The binder covers a patch of the beta sliding clamp made mostly of loops, with short helical stretches and a little strand. This surface mixes nonpolar side chains, including proline, leucine and methionine, with polar and charged ones.

Target sequence: MKFTIQKDRLVESVQDVLKAVSSRTTIPILTGIKIVASDDGVSFTGSDSDISIESFIPKEEGDKEIVTIEQPGSIVLQARFFSEIVKKLPMATVEIEVQNQYLTIIRSGKAEFNLNGLDADEYPHLPQIEEHHAIQIPTDLLKNLIRQTVFAVSTSETRPILTGVNWKVEQSELLCTATDSHRLALRKAKLDIPEDRSYNVVIPGKSLTELSKILDDNQELVDIVITETQVLFKAKNVLFFSRLLDGNYPDTTSLIPQDSKTEIIVNTKEFLQAIDRASLLAREGRNNVVKLSAKPAESIEISSNSPEIGKVVEAIVADQIEGEELNISFSPKYMLDALKVLEGAEIRVSFTGAMRPFLIRTPNDETIVQLILPVRTY

The starting design is a helical minibinder of 66 residues whose position on the clamp cannot be predicted with confidence.

Starting sequence: MTKLEKLEKRAKRLIKESGGNGFPKLLLFLVKLARWNLKPGSPAYEELLDHIEEMADELEEEAKEQ

Co-folded model of the target and the binder:
Amino acid sequence: MKFTIQKDRLVESVQDVLKAVSSRTTIPILTGIKIVASDDGVSFTGSDSDISIESFIPKEEGDKEIVTIEQPGSIVLQARFFSEIVKKLPMATVEIEVQNQYLTIIRSGKAEFNLNGLDADEYPHLPQIEEHHAIQIPTDLLKNLIRQTVFAVSTSETRPILTGVNWKVEQSELLCTATDSHRLALRKAKLDIPEDRSYNVVIPGKSLTELSKILDDNQELVDIVITETQVLFKAKNVLFFSRLLDGNYPDTTSLIPQDSKTEIIVNTKEFLQAIDRASLLAREGRNNVVKLSAKPAESIEISSNSPEIGKVVEAIVADQIEGEELNISFSPKYMLDALKVLEGAEIRVSFTGAMRPFLIRTPNDETIVQLILPVRTY
Amino acid sequence: MTKLEKLEKRAKRLIKESGGNGFPKLLLFLVKLARWNLKPGSPAYEELLDHIEEMADELEEEAKEQ
């Protein structure tokens, strides 16, 4: 194998596939990146058995020559060394040559690195997925779907199904749901697919997080293929494969309360900043509780009390306070997580009682709902 | 009856008493999660059942304070 490639494109592809490589794998060859040079260009592959990422660089883009293939072939190089070397190479082009016994020479200008490689034939093959019935979603919408749900997954591996985001497709609508049993994020979007197509799968939160880092900020379409055991995302020159989590995710559509006893409408940024200030004492005191007091037609008060450190009390101007007087306590972490992903200038918070879950929405936006369980006050 | 079946009955009663309020429905969601995905007697199963019980106790205690 011998080829010459533009350094910046090499670095970009290596960084993309590196997101699938794990330092804690039990399969030694997966600590490397597979490189395949063919007549069409060069591909790079990283995998940890659960996530697999392939990036392809064509010989030309438009009239720009990106890769010159002198000899086709393949190699696996250790991802840690290869990725660091390519970032530090001095010139705009890089030459990569595989010699006998998988010895790989990386040249740029006067710099030359010699790495021992492994036989690429021993690298696991990517899943074979037929691209029938692809779902197409704009990249910016997909990134928002991920951002507005994935933070709410459980970090506990004792409940594996909760570590992923449920993707349910019915009647041409995608419903994304994530929960850790203390809060729940729900986001829906219309799809351009037949109404009789349905899916109900759970995509690992880690997979969606890594995918979001690879996706560009644009409106190009991402092709999504869902099978019984895997999901494929196709975007730009990248194929992103993820295993699906096993198990049954219960229906979430009935979890949203239809009425409320207290509703407030507040400026999103002011409310977020008030919660953030109150959380300083909650974090340092390790009690992790912020209290909200709402008095209809009067005021909202945000407070936190840490006996060993002190207390904070802040009055908030609300655009609207309706219904019953309320005192409720909650995790500032869950509240801040929810507020940070809402895009409106105002939010609506709906309560059904001091020990009942409350909802956070953007007014006039039914596509996103955040649900939080309060904590007990004494 | 099993602890899970008892918690399911508590959740359904609380849903009926609340007029379909979302919080008691979350209890039923977690009961279904335990039934469908966890082995009875496992540490994860018992932890989730304890969590469901705590939530149900808090909801019933709130109702008494009215």

All structures and effects described here come from computation, and none has been measured in the laboratory. Each trial modifies the current lead, the best design so far, and is compared with it.

## Trial 1: F29I

F29I, in the binder's second helix, is predicted to weaken binding. An aromatic ring gives way to a smaller, branched side chain, but neither design settles reliably on the target, so contacts cannot explain the loss. Phe29 stays.

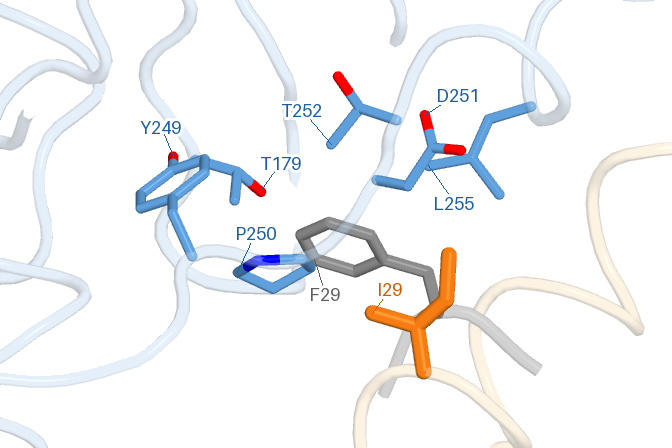
F29I, with the old side chain gray, the new one orange, and target residues including Thr179, Tyr249 and Pro250 blue. Here and below, any dashes link polar atoms that lie close in one sampled model; the text counts only contacts that most of the models share.

## Trial 2: K25L

Also in helix 2, K25L leaves predicted binding about the same. Exchanging a positive charge for a nonpolar group leaves the binder's placement uncertain, and Lys25 is retained.

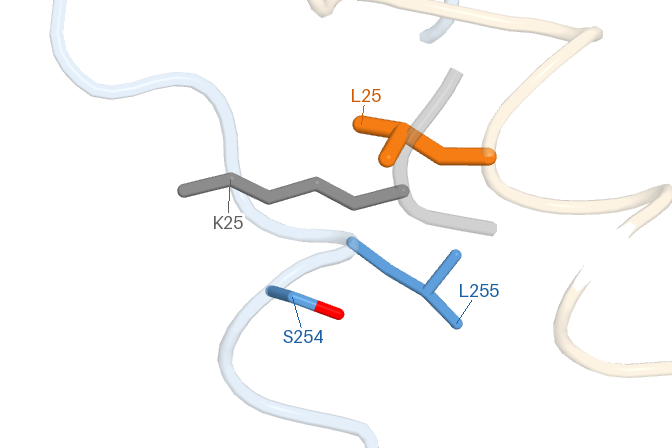
K25L beside target Ser254 and Leu255.

## Trial 3: W36Y

The helix 2 substitution W36Y is expected to hurt. Tyrosine offers less aromatic surface than tryptophan, though without a dependable model of either complex no particular contact can be blamed. The starting design remains the current lead.

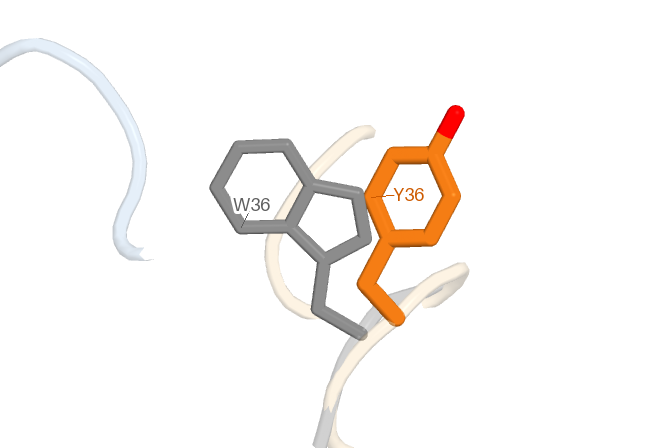
W36Y, with the old binder laid onto the new pose and no target residue near enough to draw.

## Trial 4: L33I

L33I is predicted to strengthen binding. The binder now takes a well-defined position, with Ile33 of helix 2 resting against target Ile161, Leu162 and Pro250. Leucine and isoleucine are the same size, so the gain probably reflects shape: branching nearer the backbone may suit this nonpolar patch. The variant becomes the current lead.

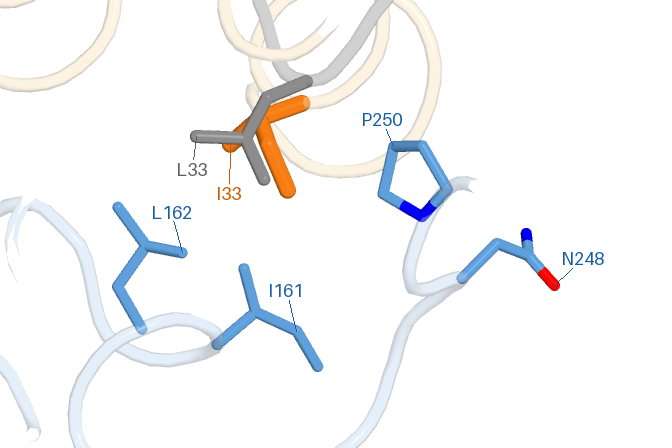
L33I among target Ile161, Leu162, Asn248 and Pro250.

## Trial 5: L26M and E62M

Together, L26M in helix 2 and E62M in helix 3 are expected to help greatly. Met26 keeps the leucine's contacts with target Ser181 and Leu373 and adds Leu255. Where Glu62 met only target Met355, Met62 also lies along Pro374, Val375 and Arg376. Elsewhere, binder Phe23 reaches target Pro374, binder Met55 meets target Ser181, and binder Glu47 forms a salt bridge with target Arg159.

Flexible, nonpolar methionine may adapt well to these surfaces, although the trial cannot divide the credit. Both substitutions are carried forward.

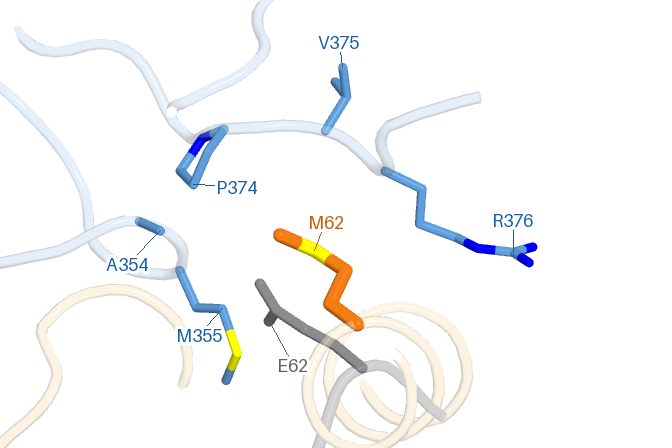
E62M near target Met355, Pro374, Val375 and Arg376, with the old binder laid onto the new pose.

## Trial 6: G22L

Predicted binding weakens with G22L. In helix 2, Gly22 only grazes target Leu255 and Pro357, whereas leucine presses against Ile256, Pro257 and Pro357. Meanwhile, binder Ala63 loses its contact with target Met355. The extra bulk may shift the binder enough to outweigh the local packing, and glycine is kept.

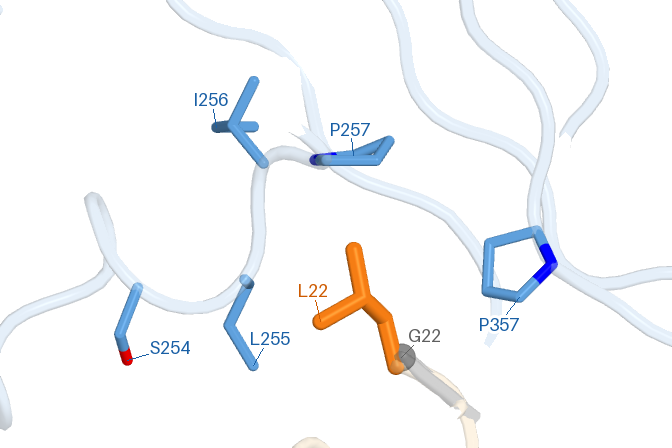
G22L with target Leu255, Ile256, Pro257 and Pro357.

## Trial 7: A44M

A44M, in helix 3, is expected to hurt. Alanine touches target Thr158, and methionine extends to Pro160 as well. However, binder Phe23, Met26 and Met55 lose contact with target Pro374, Leu373 and His182, respectively. A local gain again seems to disturb the wider fit, so Ala44 stays.

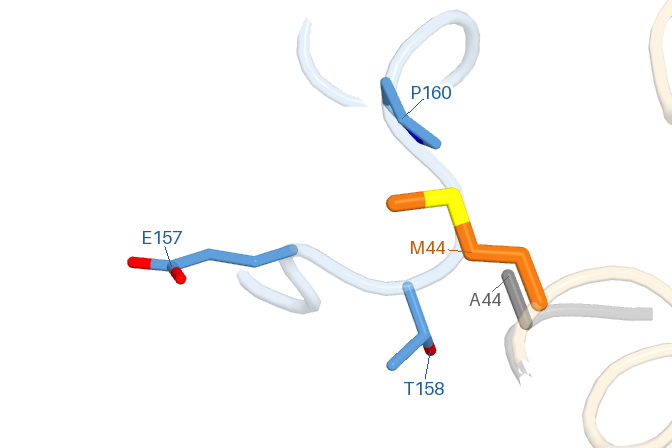
A44M beside target Glu157, Thr158 and Pro160.

## Trial 8: G22S and H51E

Combining G22S with H51E makes little difference to predicted binding. Ser22 hydrogen-bonds to the backbone of target Leu255. In helix 3, His51 hydrogen-bonds to target Arg159 and Ser181 and leans on Arg159 and His182, while Glu51 replaces all this with a salt bridge to Arg159.

Binder Glu47 loses its own bridge to that arginine, and binder Met55 leaves target Ser181 and His182, but binder Gly19, Asn37 and Glu47 pick up other contacts. Gains and losses may cancel. Neither substitution is adopted.

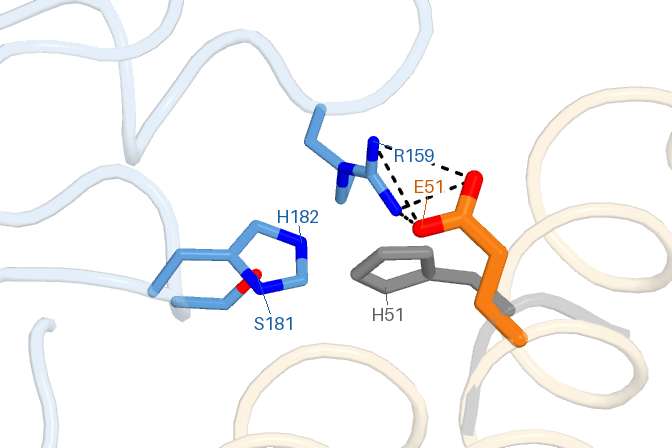
H51E facing target Arg159, Ser181 and His182.

## Trial 9: N37M

N37M is predicted to weaken binding sharply. Asn37, in helix 2, sits against target Gly247 and hydrogen-bonds to the backbone of Asn248. With methionine, the binder can no longer be placed reliably. This suggests that the amide helps fix the helix in position, a role a nonpolar side chain would fill poorly. Asn37 is retained.

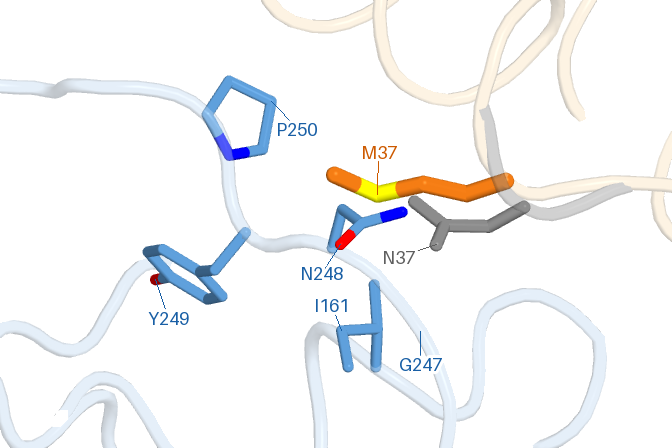
N37M near target Ile161, Gly247 and Asn248, with the variant laid onto the earlier design's pose.

## Trial 10: L59Y

In helix 3, L59Y is expected to help. Leucine scarcely reaches target Met355, whereas tyrosine rests against it. Aromatic rings often pair favorably with methionine, which may explain the gain even though binder Met62 loses contact with target Pro374. Tyr59 joins the current lead.

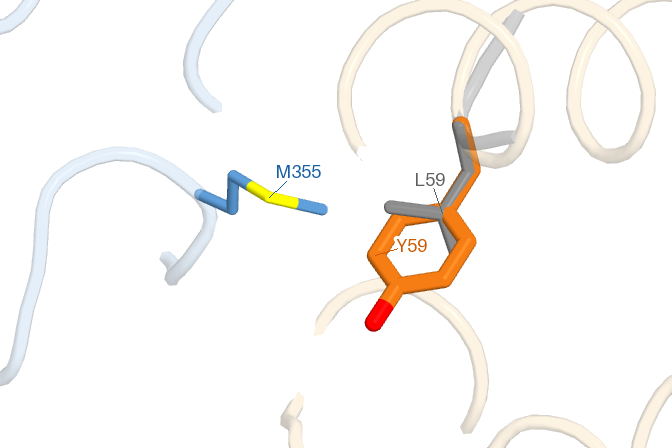
L59Y next to target Met355.

## Trial 11: L38V

Predicted binding is essentially unchanged by L38V. Leu38, in a binder loop, only brushes target Thr158 and Pro160, and the shorter valine makes no lasting contact. There is apparently little to lose here, and the current lead keeps leucine.

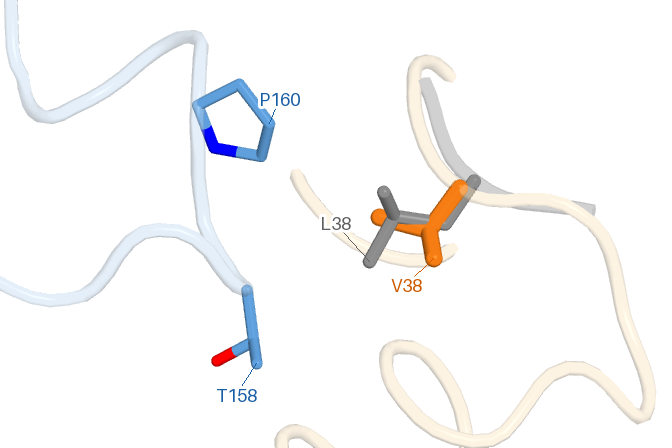
L38V with target Thr158 and Pro160.

## Trial 12: N21D

The loop substitution N21D is expected neither to help nor to hurt. Both side chains lie against target Arg356, but asparagine donates a hydrogen bond to the backbone of target Met355, while aspartate forms a salt bridge with the arginine. One polar interaction seems to compensate for the other. Asn21 stays.

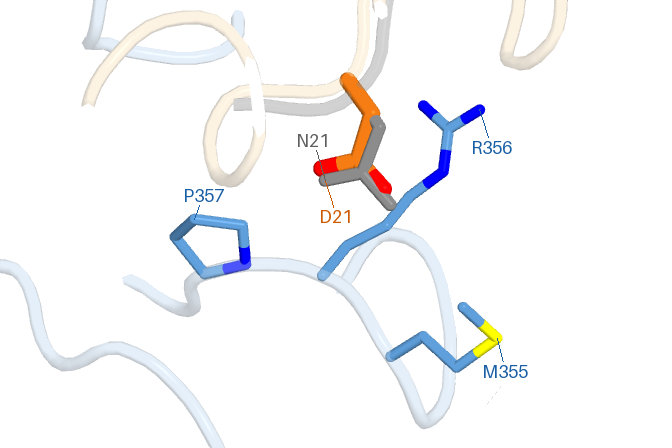
N21D beside target Met355, Arg356 and Pro357.

## Trial 13: M62R

M62R is predicted to weaken binding. Arginine preserves the contacts with target Met355, Val375 and Arg376 and adds a hydrogen bond to the Val375 backbone. Yet binder Phe23 parts from target Pro374, and binder Met55 from target Ser181 and His182, although binder Asn37 gains target Ile161. Placing a positive charge beside target Arg376 may be unfavorable and alter the seating. Met62 is kept.

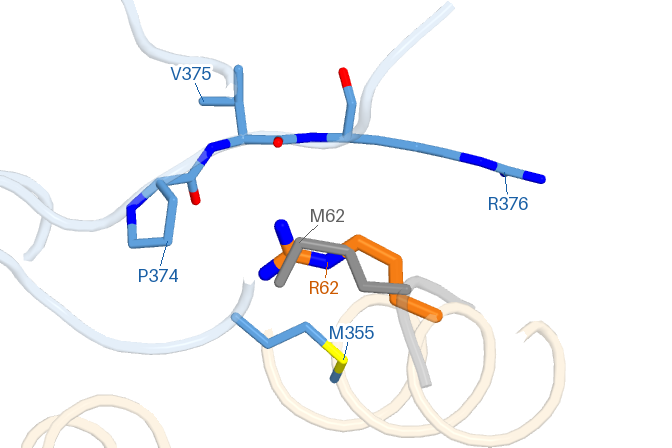
M62R among target Met355, Pro374, Val375 and Arg376.

## Trial 14: G19Y and N21W

The paired loop substitutions G19Y and N21W are expected to hurt badly. Gly19 skims target Arg356, while Tyr19 finds no stable partner. Trp21 contacts target Lys261, Thr352 and Arg356 but gives up the hydrogen bond to the Met355 backbone. Target Pro374 exchanges binder Phe23 for Met62, and binder Ile33 loses target Leu162.

Lost glycine flexibility, added bulk or the unreplaced polar bond could each contribute. The two substitutions cannot be judged separately, and both are discarded.

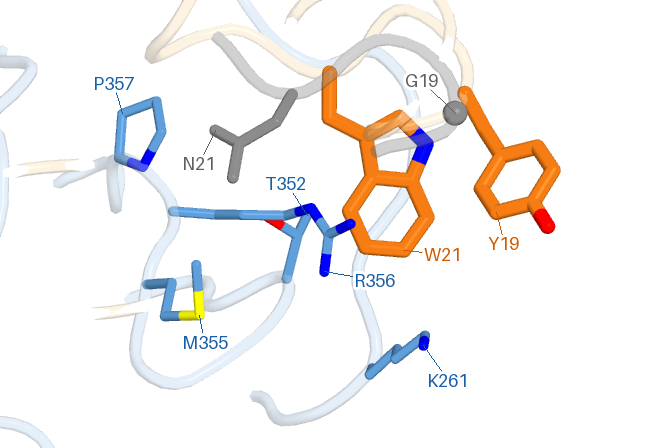
G19Y and N21W near target Lys261, Thr352, Met355 and Arg356.

## Trial 15: M62L

With M62L, predicted binding holds about level. Leucine keeps target Met355 and Arg376 as neighbors and trades Val375 for Pro374. Either nonpolar side chain appears able to cover this surface, and methionine remains.

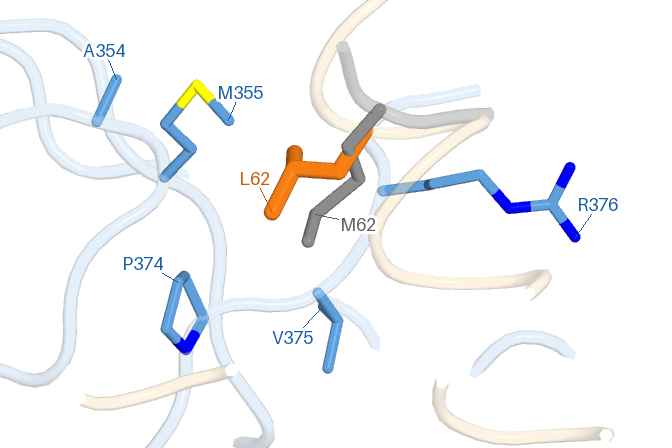
M62L against target Met355, Pro374, Val375 and Arg376.

## Trial 16: E61D

E61D, in helix 3, has no appreciable effect on predicted binding. Both acids touch target Arg376, and aspartate also forms a salt bridge with it. Binder Glu58 and Glu65 already pair with that arginine in the current lead, so another bridge may add little. Glu61 is retained.

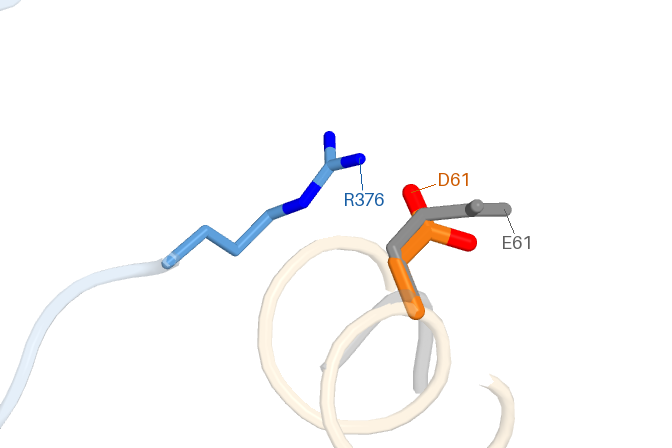
E61D beside target Arg376.

## What the target wants from a binder

The best design overall carries L26M, L33I, L59Y and E62M. Its interface is modelled with confidence, and it is predicted to bind far better than the starting design.

Final sequence: MTKLEKLEKRAKRLIKESGGNGFPKMLLFLVKIARWNLKPGSPAYEELLDHIEEMADEYEEMAKEQ

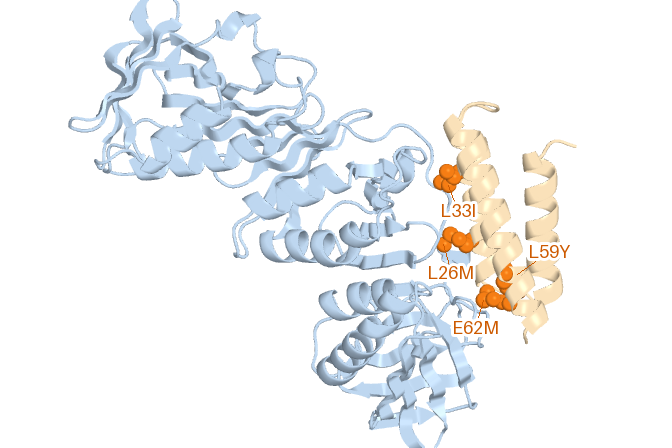
The final complex, with the target pale blue, the binder pale orange, and side chains that differ from the start as orange spheres.

The predictions favor well-fitted nonpolar side chains on binder helices 2 and 3. Isoleucine at position 33 suits target Ile161, Leu162 and Pro250, and tyrosine at 59 reaches target Met355. Methionines at 26 and 62 are favored as a pair, with leucine a comparable choice at 62. Binder Phe29 and Trp36, which both contact target Pro250 in the final model, are preferred over the smaller replacements tried in the starting design.

Among polar positions, the predictions favor keeping binder Asn37 and its hydrogen bond to the target backbone, with a small polar residue, asparagine or aspartate, at 21. New salt bridges bring no clear predicted gain in the variants at 21, 51 and 61.

The predictions argue against methionine at binder position 37, arginine at 62, bulky side chains at 22 or 44, and large aromatics at 19 and 21 together. Several of these add contacts locally while losing others farther away, so each substitution is best judged across the whole interface.